# Fitting a nanobody to hydroxymyristoyl-ACP dehydratase

A lysine sits on a strand near the start of the target, hydroxymyristoyl-ACP dehydratase from Bacteroidaceae. Around it lies a mixed surface of isoleucines, a partly polar loop and a helix bearing glutamates and a glutamine.

The target sequence: MLLENFYKIIHIKEREDGKQEIEIELNPGHVLYQGHFPGQPVVPGVCTLQIIKESAEQIASQPLQYVQIASSKFLSAINPLETPLLQLFIRLEKTEEHLFKLQAEGICNGKEFIKLKAVLMASKYQ

The starting binder, a 126-residue nanobody: QVQLQESGGGLVQAGGSLRLSCAASGNISRILTMGWYRQAPGKERELVASILRGGTTDYADSVKGRFTISRDNAKNTVYLQMNSLKPEDTAVYYCAAGSSGYGRSGYLSEEYVDYWGQGTQVTVSS

Computed backbone of the complex, before any changes:
């Protein structure tokens, strides 16, 4: 997967309600958009899942991997040329020594683009 | 405010090893990336190694294979293990921390450094 230089984390901060707020800036000039799609760049849904996982890794301060996606709802397409800024709101709760319950939602240009419920596992637990 | 406290510098013969430590305290929840810069007399400060909260690392070419950066989440401490030291590694080593950066790269650009330690001297004799 070609995600090098795909995005930056602008902010990561903890809210009073226990959710983490992560501000993301996409790179609208990324080479991926030449093929996805010519003349009309769209962020692939799998890339948004990867960004959420990598954000959760910063929250948990360790490498993680998806072991179950309980639900994923892709609610709107993202054109990075129109707006490169995403806001993620993530709740990550440790349920066992190596397992985390993930709840995430993403906002782009005032509209929700994803809602995700998943289970992540610490990568070193193999 | 975040405070960075370095330790572990000293005098060592070429071929030897040192381990630097940097303990972070204060409002550390916003820190995304931590790392080490160094500055030799009469030279510009350069990035040596850095690490994202999630564990991704970056190294200067001159230290790859010899230096290892790591972190201890429980102590909010980042370590630099320096092996096979050369006289060219002689410098003041500064801990650095930033709240912004690339989500997949551990690279800590100087313009994103928000906090600096006071520095610890490393001297490698021939």
């Amino acid at each position: 997967m070609l995600l090098e230089n795909f995005y930056k984390i602008i902010h990561i901060k903890e809210r009073e309600d226990g959710k983490q707020e992560i501000e993301i800036e996409l790179n609208p000039g990324h080479v991926l958009y030449q093929g996805h799609f010519p003349g009309q760049p769209v962020v692939p849904g799998v890339c948004t899942l990867q960004i959420i996982k990598e954000s959760a890794e910063q929250i948990a301060s360790q490498p993680l991997q998806y072991v179950q996606i309980a639900s994923s709802k892709f609610l709107s397409a993202i054109n990075p040329l129109e707006t490169p800024l995403l806001q993620l709101f993530i709740r990550l709760e440790k349920t066992e020594e190596h397992l985390f319950k993930l709840q995430a939602e993403g906002i782009c240009n005032g509209k929700e683009f994803i809602k995700l419920k998943a289970v992540l596992m610490a990568s070193k637990y193999q | 405010q975040v405070q960075l406290q370095e330790s572990g510098g000293g005098l060592v013969q070429a071929g030897g090893s040192l381990r630097l430590s940097c303990a972070a305290s204060g409002n550390i929840s916003r820190i995304l990336t931590m790392g080490w810069y160094r500055q030799a007399p009469g030279k510009e400060r350069e990035l040596v190694a850095s690490i994202l909260r999630g564990g991704t690392t970056d190294y200067a070419d001159s230290v790859k294979g010899r230096f290892t950066i790591s972190r201890d989440n429980a102590k909010n401490t980042v370590y630099l293990q320096m092996n096979s030291l050369k006289p060219e590694d002689t410098a003041v080593y500064y801990c650095a921390a930033g709240s912004s950066g690339y989500g997949r790269s551990g690279y800590l650009s100087e313009e994103y450094v928000d906090y600096w330690g006071q520095g610890t001297q490393v001297t490698v004799s021939s």

Every structure and binding outcome here was predicted by computation, and none came from an assay. A script chose the mutations and applied them to the running best, beginning with a nanobody that had no reliable predicted position on the target. Numbering is sequential along each chain and follows no antibody scheme.

## p.Arg30Lys/p.Gly54Met/p.Gly103Ser

Introducing p.Arg30Lys/p.Gly54Met/p.Gly103Ser into the binder decreased its predicted affinity. The mutations touched all three binding loops, exchanging one positive side chain for another in CDR1 and replacing a flexible glycine in each of CDR2 and CDR3. Neither parent nor mutant could be placed with confidence, so no contact explained the decline. The starting design stayed.

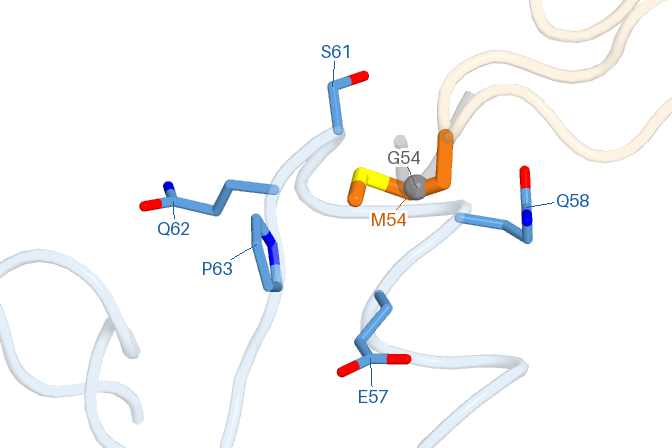
The p.Gly54Met mutation, old side chain in gray and new in orange, with target residues including Glu57, Gln58 and Ser61 in blue. Here and below, any dashes link polar atoms that lie close in one sampled model; the text counts only contacts that most of the models share.

## p.Arg104Lys

The p.Arg104Lys mutant came next, and its modelled binding was weaker than that of the running best. Lysine kept this CDR3 position long and positively charged. The nanobody still lacked a clear placement, leaving the cause unknown, and the mutation was dropped.

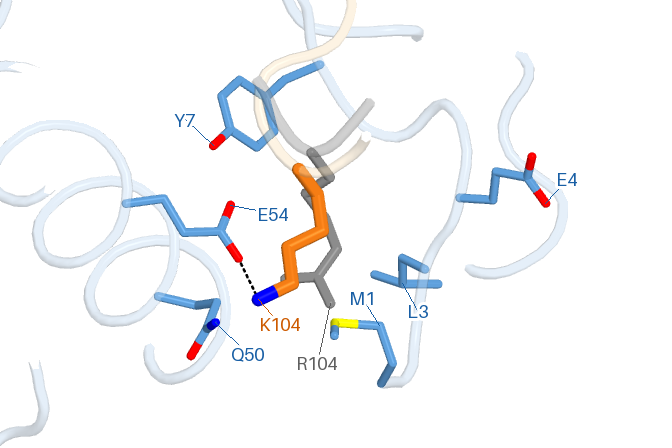
The p.Arg104Lys mutation with target Leu3, Glu4, Tyr7 and Glu54.

## p.Arg104Ser

With p.Arg104Ser, the modelled complex seemed far more tightly bound. The nanobody now took up a defined position, with its Ser104 hydrogen bonding to Glu54 on the target's helix.

A positive side chain might seem the natural partner for glutamate, yet neither arginine nor lysine had produced a convincing complex. Size probably mattered more than charge, with a short residue letting CDR3 settle close to the surface. This mutant became the running best.

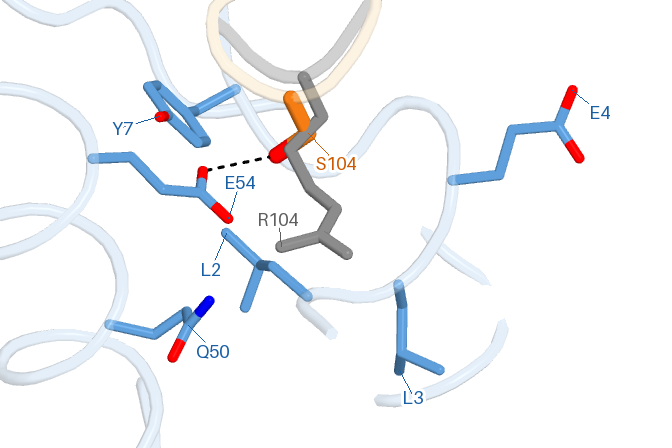
The p.Arg104Ser mutation with target Leu3, Tyr7, Gln50 and Glu54.

## p.Tyr102Gln

Carrying p.Tyr102Gln, the predicted complex appeared less stable than the running best. In CDR3, Tyr102 had rested against target Lys8. Glutamine instead hydrogen bonded to target Asn5, and the bond from binder Ser104 to target Glu54 disappeared. An aromatic ring offers a broad face to lysine's hydrocarbon stem, and the new polar contact apparently did not repay these losses. Tyrosine was kept.

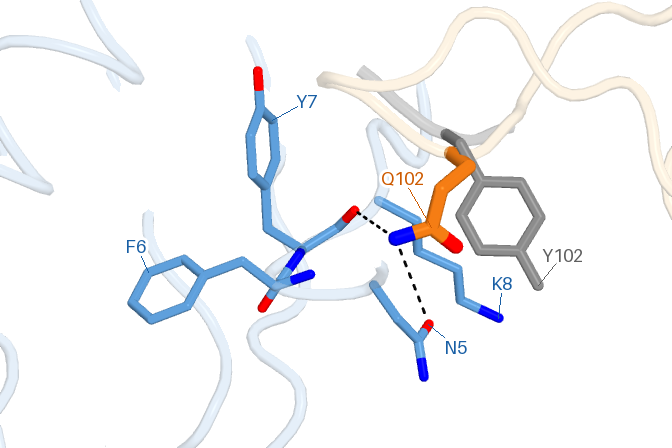
The p.Tyr102Gln mutation with target Asn5, Phe6, Tyr7 and Lys8.

## p.Tyr112Asp

For p.Tyr112Asp, predicted binding improved over the running best. Tyr112, late in CDR3, had both leaned on target Lys8 and hydrogen bonded to it. Aspartate replaced those contacts with a salt bridge.

Elsewhere, binder Arg53 stopped packing against target Gln58, and the backbone of binder Gly103 lost a hydrogen bond to target Tyr7. Pairing the lysine's positive tip with a full negative charge seemingly outweighed both costs. Asp112 joined Ser104 in the running best.

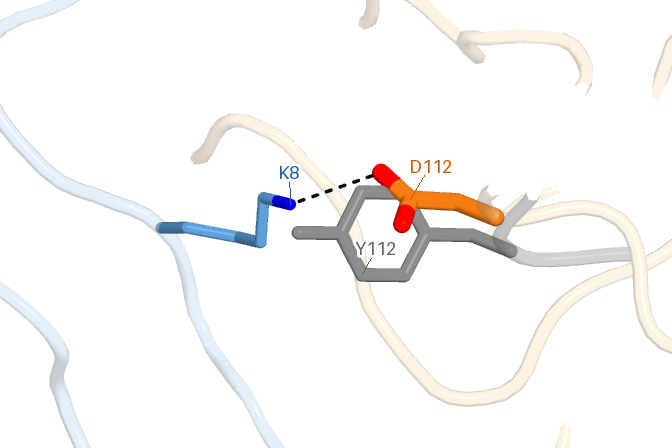
The p.Tyr112Asp mutation with target Lys8.

## p.Gly101Ala

Introducing p.Gly101Ala lowered the binder's computed affinity. Gly101 in CDR3 made a backbone-to-backbone hydrogen bond with target Ile9, and alanine preserved it. The surroundings shifted, however: binder Leu32 gave up target Gln58 and gained target Ile12, while binder Gly103 gained a main-chain hydrogen bond with target Tyr7.

These exchanges did not clearly explain the decline. Where backbones approach so closely, even an added methyl group may disturb the fit. Glycine stayed.

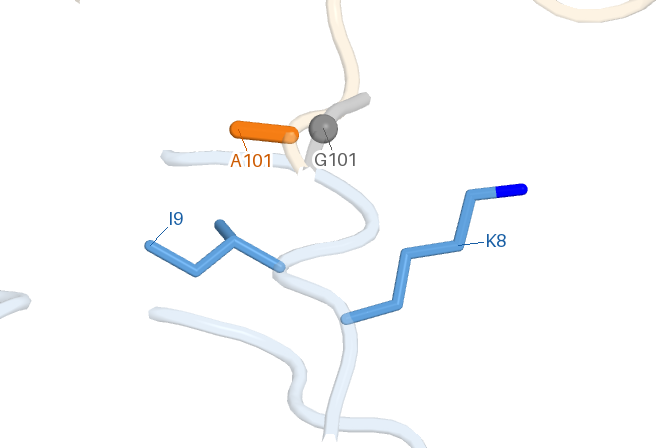
The p.Gly101Ala mutation with target Lys8 and Ile9.

## p.Gly103His

When the p.Gly103His mutant was assessed, its predicted binding was far weaker than that of the running best. Gly103 in CDR3 had only grazed target Tyr7, Ile9, Glu54 and Gln58, but with histidine the nanobody could no longer be placed reliably.

Those neighbors span both strand and helix, suggesting a space too narrow for a ring. The loop may also have needed glycine's backbone freedom. The mutation was discarded.

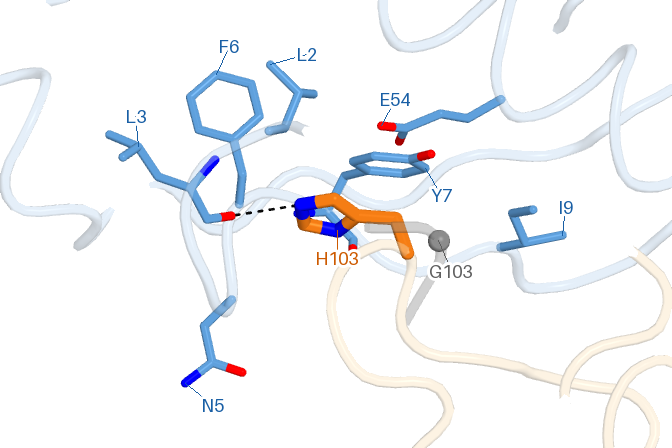
The p.Gly103His mutation with target Tyr7, Ile9 and Glu54.

## p.Leu32Gly

With p.Leu32Gly, the computed complex seemed far more loosely bound. Leu32 in CDR1 had lain against target Ile9 and Gln58, bridging strand and helix. Without its side chain, no dependable binding arrangement emerged. Loss of that nonpolar packing was a likely cause, perhaps compounded by a floppier loop, and leucine was retained.

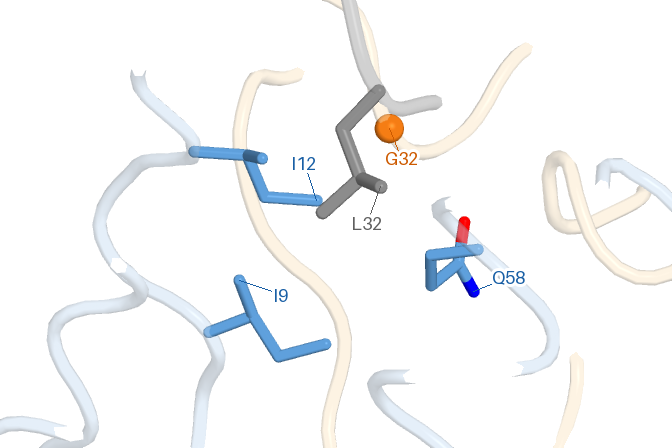
The p.Leu32Gly mutation with target Ile9, Ile12 and Gln58.

## p.Ile28Thr/p.Asp58Asn/p.Ser99Glu

Carrying p.Ile28Thr/p.Asp58Asn/p.Ser99Glu, the modelled complex appeared more stable than the running best. Binder positions 28 in CDR1 and 58 in CDR2 had no consistent target contact before or after. Position 99 in CDR3 merely brushed target Ile10 and His11, whether serine or glutamate.

Elsewhere, binder Ser105 gained packing against target Glu4, as did binder Asp112 against target Lys8, while binder Asn73 lost its packing against target Ser61. The loops may have settled differently, but no single mutation could be credited. All three were carried forward.

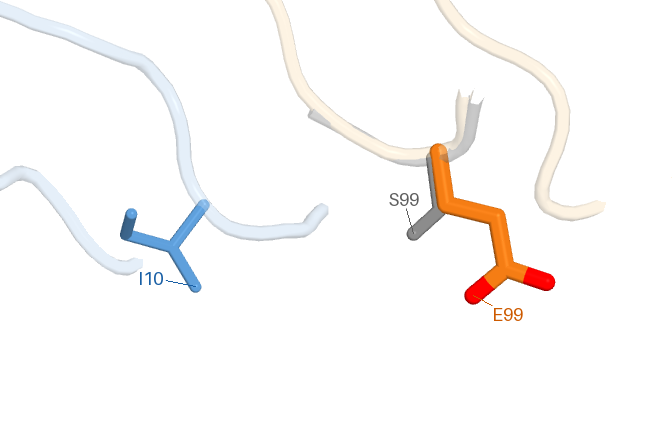
The p.Ser99Glu mutation with target Ile10.

## p.Leu32Asn/p.Arg53Tyr/p.Gly101Phe

For p.Leu32Asn/p.Arg53Tyr/p.Gly101Phe, predicted binding deteriorated sharply versus the running best. Binder Leu32 had packed against target Ile9 and Gln58, and binder Gly101 had paired with the backbone of target Ile9. Arg53 in CDR2 had hydrogen bonded to the backbone of target Gln58 and rested on target Ser61.

The mutant had no trustworthy placement and was dropped. Polarity at 32 and bulk at 101 were plausible problems given the earlier mutants, though their effects could not be separated from losing the arginine.

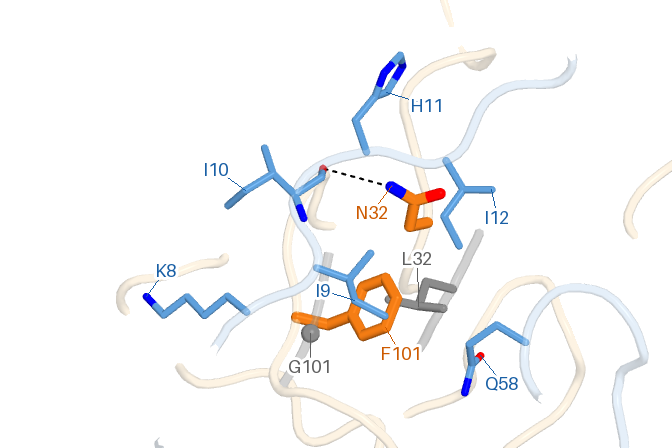
The p.Leu32Asn/p.Gly101Phe mutations with target Lys8, Ile9, Ile12 and Gln58.

## p.Leu32Ile/p.Ser104Val/p.Ser105Val

Introducing p.Leu32Ile/p.Ser104Val/p.Ser105Val greatly decreased the expected affinity. In the running best, Leu32 bridged target Ile9 and Gln58, Ser104 touched target Leu3 while bonding to target Glu54, and Ser105 lay against target Glu4. The mutant found no well-defined position.

All three replacements branch right beside the backbone, which can crowd a close fit, and the valines also removed hydroxyl groups. Any of these changes could have contributed, and none was kept.

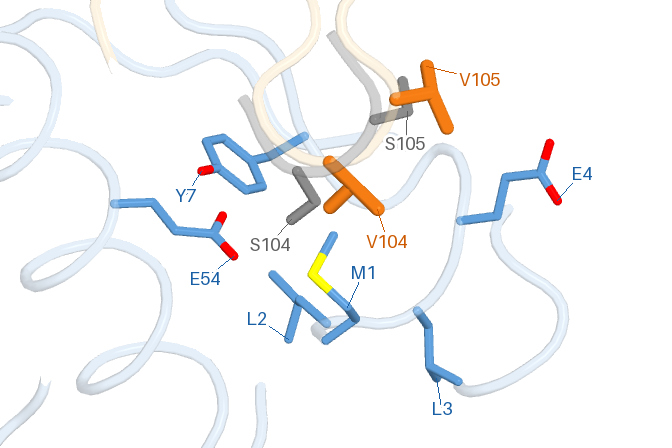
The p.Ser104Val/p.Ser105Val mutations with target Leu3, Glu4, Tyr7 and Glu54.

## p.Ser104Gly

The p.Ser104Gly mutant was assessed next, and its predicted binding was on par with that of the running best. Glycine gave up serine's packing against target Leu3 and its hydrogen bond to target Glu54, only skimming those residues and target Tyr7.

This suggested that serine's large advantage over arginine had come mainly from removing a long, charged side chain, with the hydrogen bond adding little. Serine stayed in the running best.

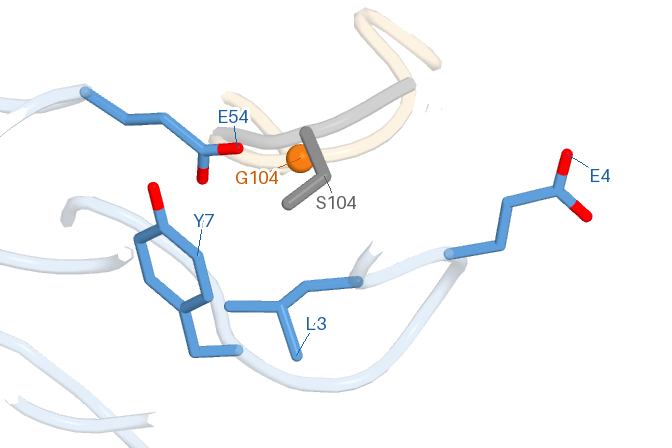
The p.Ser104Gly mutation with target Leu3, Glu4, Tyr7 and Glu54.

## p.Leu32Asn/p.Tyr102Lys/p.Ser104Asp

With p.Leu32Asn/p.Tyr102Lys/p.Ser104Asp, the predicted complex seemed much more loosely bound, and its geometry became uncertain. Asparagine replaced the leucine that had met target Ile9 and Gln58. Lysine replaced a ring lying against target Asn5 and Lys8, and aspartate replaced the serine bonded to target Glu54.

In the earlier arrangement, the last two would each put like charges near one another. Repulsion and lost packing were both reasonable suspects, and the mutant was set aside.

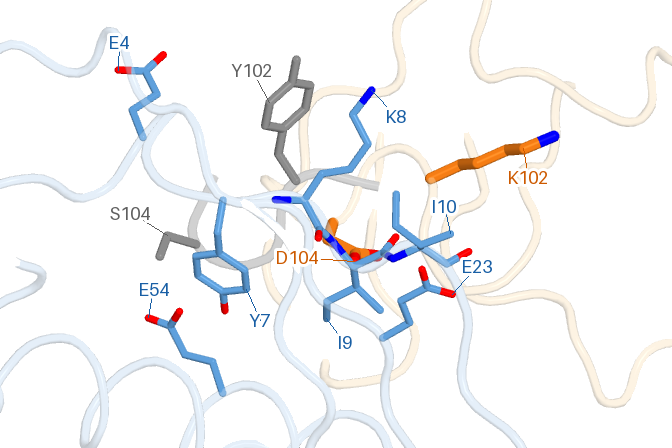
The p.Tyr102Lys/p.Ser104Asp mutations laid onto the earlier design's pose, with target Glu4, Tyr7, Lys8 and Glu54.

## p.Leu52Tyr/p.Ser100Arg/p.Tyr102Thr

Carrying p.Leu52Tyr/p.Ser100Arg/p.Tyr102Thr, the computed complex appeared far less stable than the running best. Leu52 in CDR2 had contacted target Gln58, Ser100 in CDR3 had sat against target Ile10, and binder Tyr102 had covered target Asn5 and Lys8.

No convincing arrangement survived. Enlarging two contact residues while shrinking a third may have spoiled the match in shape, though each mutation's share was unknown. The running best was unchanged.

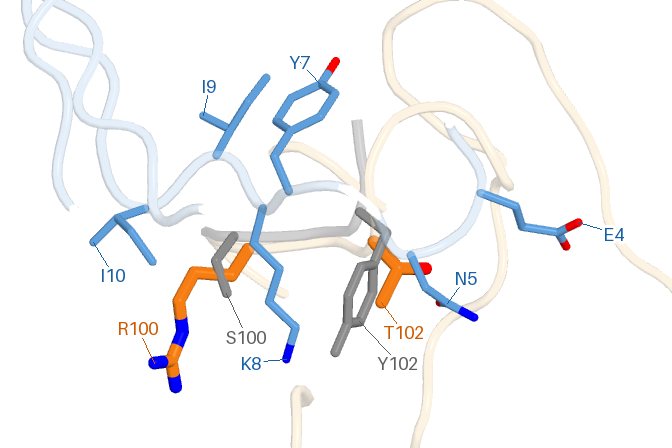
The p.Ser100Arg/p.Tyr102Thr mutations with target Asn5, Lys8, Ile9 and Ile10.

## p.Thr33Val

For p.Thr33Val, predicted binding held steady versus the running best. Neither side chain at this CDR1 position made lasting contact with the target, which probably explained why swapping a hydroxyl for a methyl mattered little. Binder Arg53 lost its packing against target Ser61 at no evident cost. Threonine was kept.

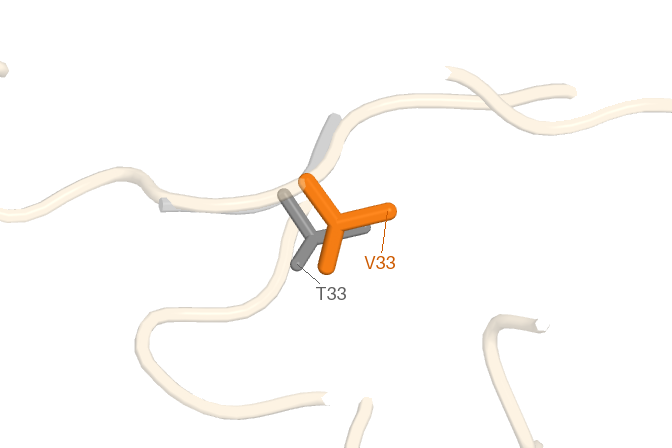
The p.Thr33Val mutation, with no target residue close enough to be drawn.

## p.Leu52Glu/p.Tyr102Phe/p.Ser105Thr

Introducing p.Leu52Glu/p.Tyr102Phe/p.Ser105Thr steeply reduced the predicted affinity and left the nanobody's placement unresolved. Binder Leu52 had packed against target Gln58, binder Tyr102 against target Asn5 and Lys8, and binder Ser105 against target Glu4.

Glutamate was the most drastic substitution, putting negative charge beside an already acidic helix. Still, the hydroxyl removed at 102 or the methyl added at 105 could also have mattered. All three were discarded.

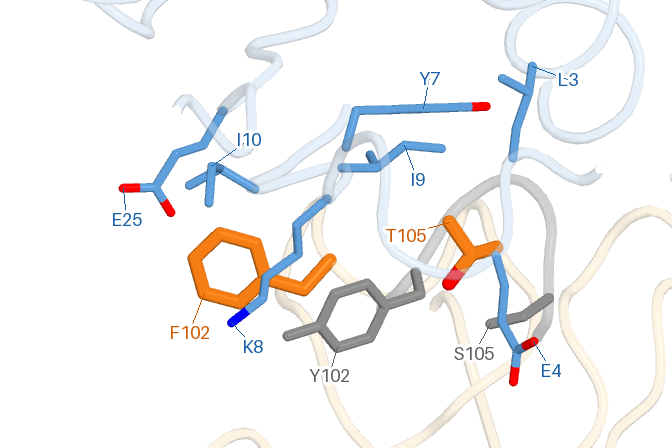
The p.Tyr102Phe/p.Ser105Thr mutations laid onto the earlier design's pose, with target Leu3, Glu4, Tyr7 and Lys8.

## p.Ser105Glu

The p.Ser105Glu mutant showed modelled binding about level with that of the running best. Glutamate kept this CDR3 position against target Glu4 and added a hydrogen bond to the backbone of target Asn5. Meanwhile, packing was lost between binder Arg53 and target Ser61, and between binder Tyr102 and target Asn5.

Gains and losses may have cancelled, and the neighboring negative charges brought no obvious penalty. Serine remained.

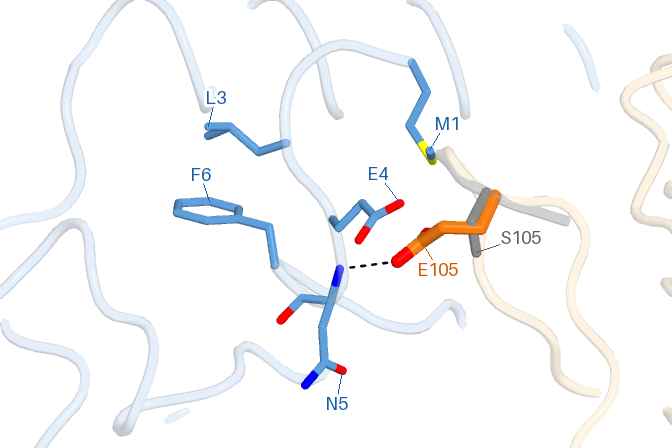
The p.Ser105Glu mutation with target Leu3, Glu4 and Asn5.

## p.Asp112Gln

With p.Asp112Gln, the modelled complex seemed more loosely bound. Binder Asp112 had packed against target Lys8 and formed a salt bridge with it, whereas neutral glutamine hardly reached it. Binder Ser105 also lost its packing against target Glu4, although binder Asn73 regained target Ser61.

Aspartate had now outperformed both tyrosine and glutamine, pointing to charge as the useful feature. It stayed.

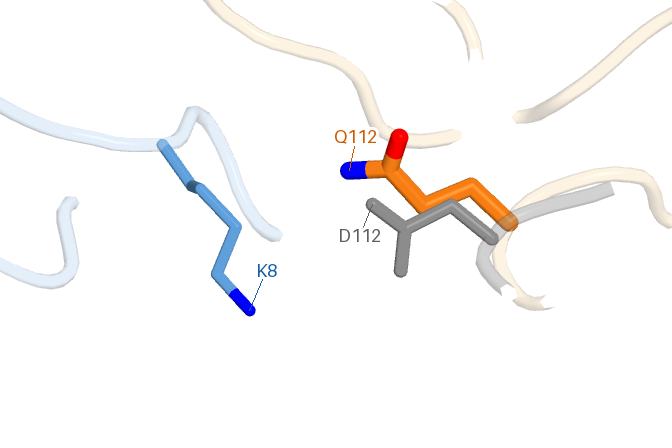
The p.Asp112Gln mutation with target Lys8.

## The resulting nanobody

The best design overall carried p.Ile28Thr/p.Asp58Asn/p.Ser99Glu/p.Arg104Ser/p.Tyr112Asp. It was predicted to bind far better than the starting nanobody, with a confidently modelled interface.

Its sequence: QVQLQESGGGLVQAGGSLRLSCAASGNTSRILTMGWYRQAPGKERELVASILRGGTTNYADSVKGRFTISRDNAKNTVYLQMNSLKPEDTAVYYCAAGESGYGSSGYLSEEDVDYWGQGTQVTVSS

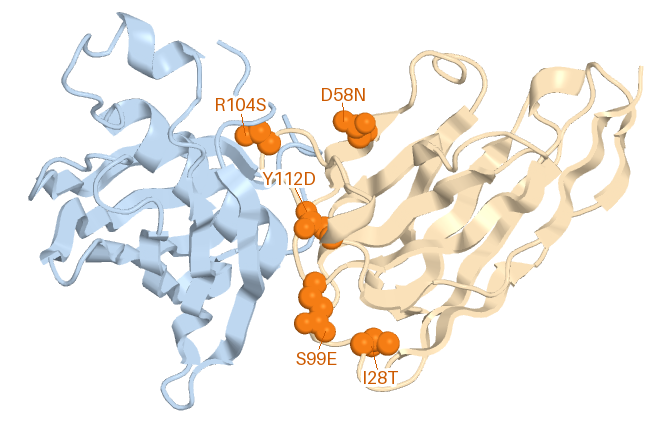
The whole final complex, with the target in pale blue, the binder in pale orange and side chains that differ from the start as orange spheres.

## What this target wants from a binder

The predictions favored a CDR3 lying close along the target's strand and the loop before it. Binder Ser100 met target Ile10, binder Gly101 paired with the backbone of target Ile9, and binder Ser105 rested on target Glu4. That close approach seemed to need glycine at binder positions 101 and 103 and a small residue, serine or glycine, at 104. Position 105 also accepted glutamate. Target Lys8 was best served by two binder partners, the ring of Tyr102 for packing and Asp112 for charge.

At the target's helix, the favored design used Leu32 to bridge target Ile9 and Gln58. Its CDR2 gathered around that same glutamine, with packing from Leu52 and hydrogen bonds from Arg53 and the backbone of Gly54, although none of those three was varied alone.

The predictions argued against long positive side chains at binder position 104, added bulk at 101 or 103, stripping away the leucine at 32, trading the ring at 102 for glutamine, and neutralizing 112. They favored a compact loop, preserved nonpolar packing and an acidic partner for the target's lysine.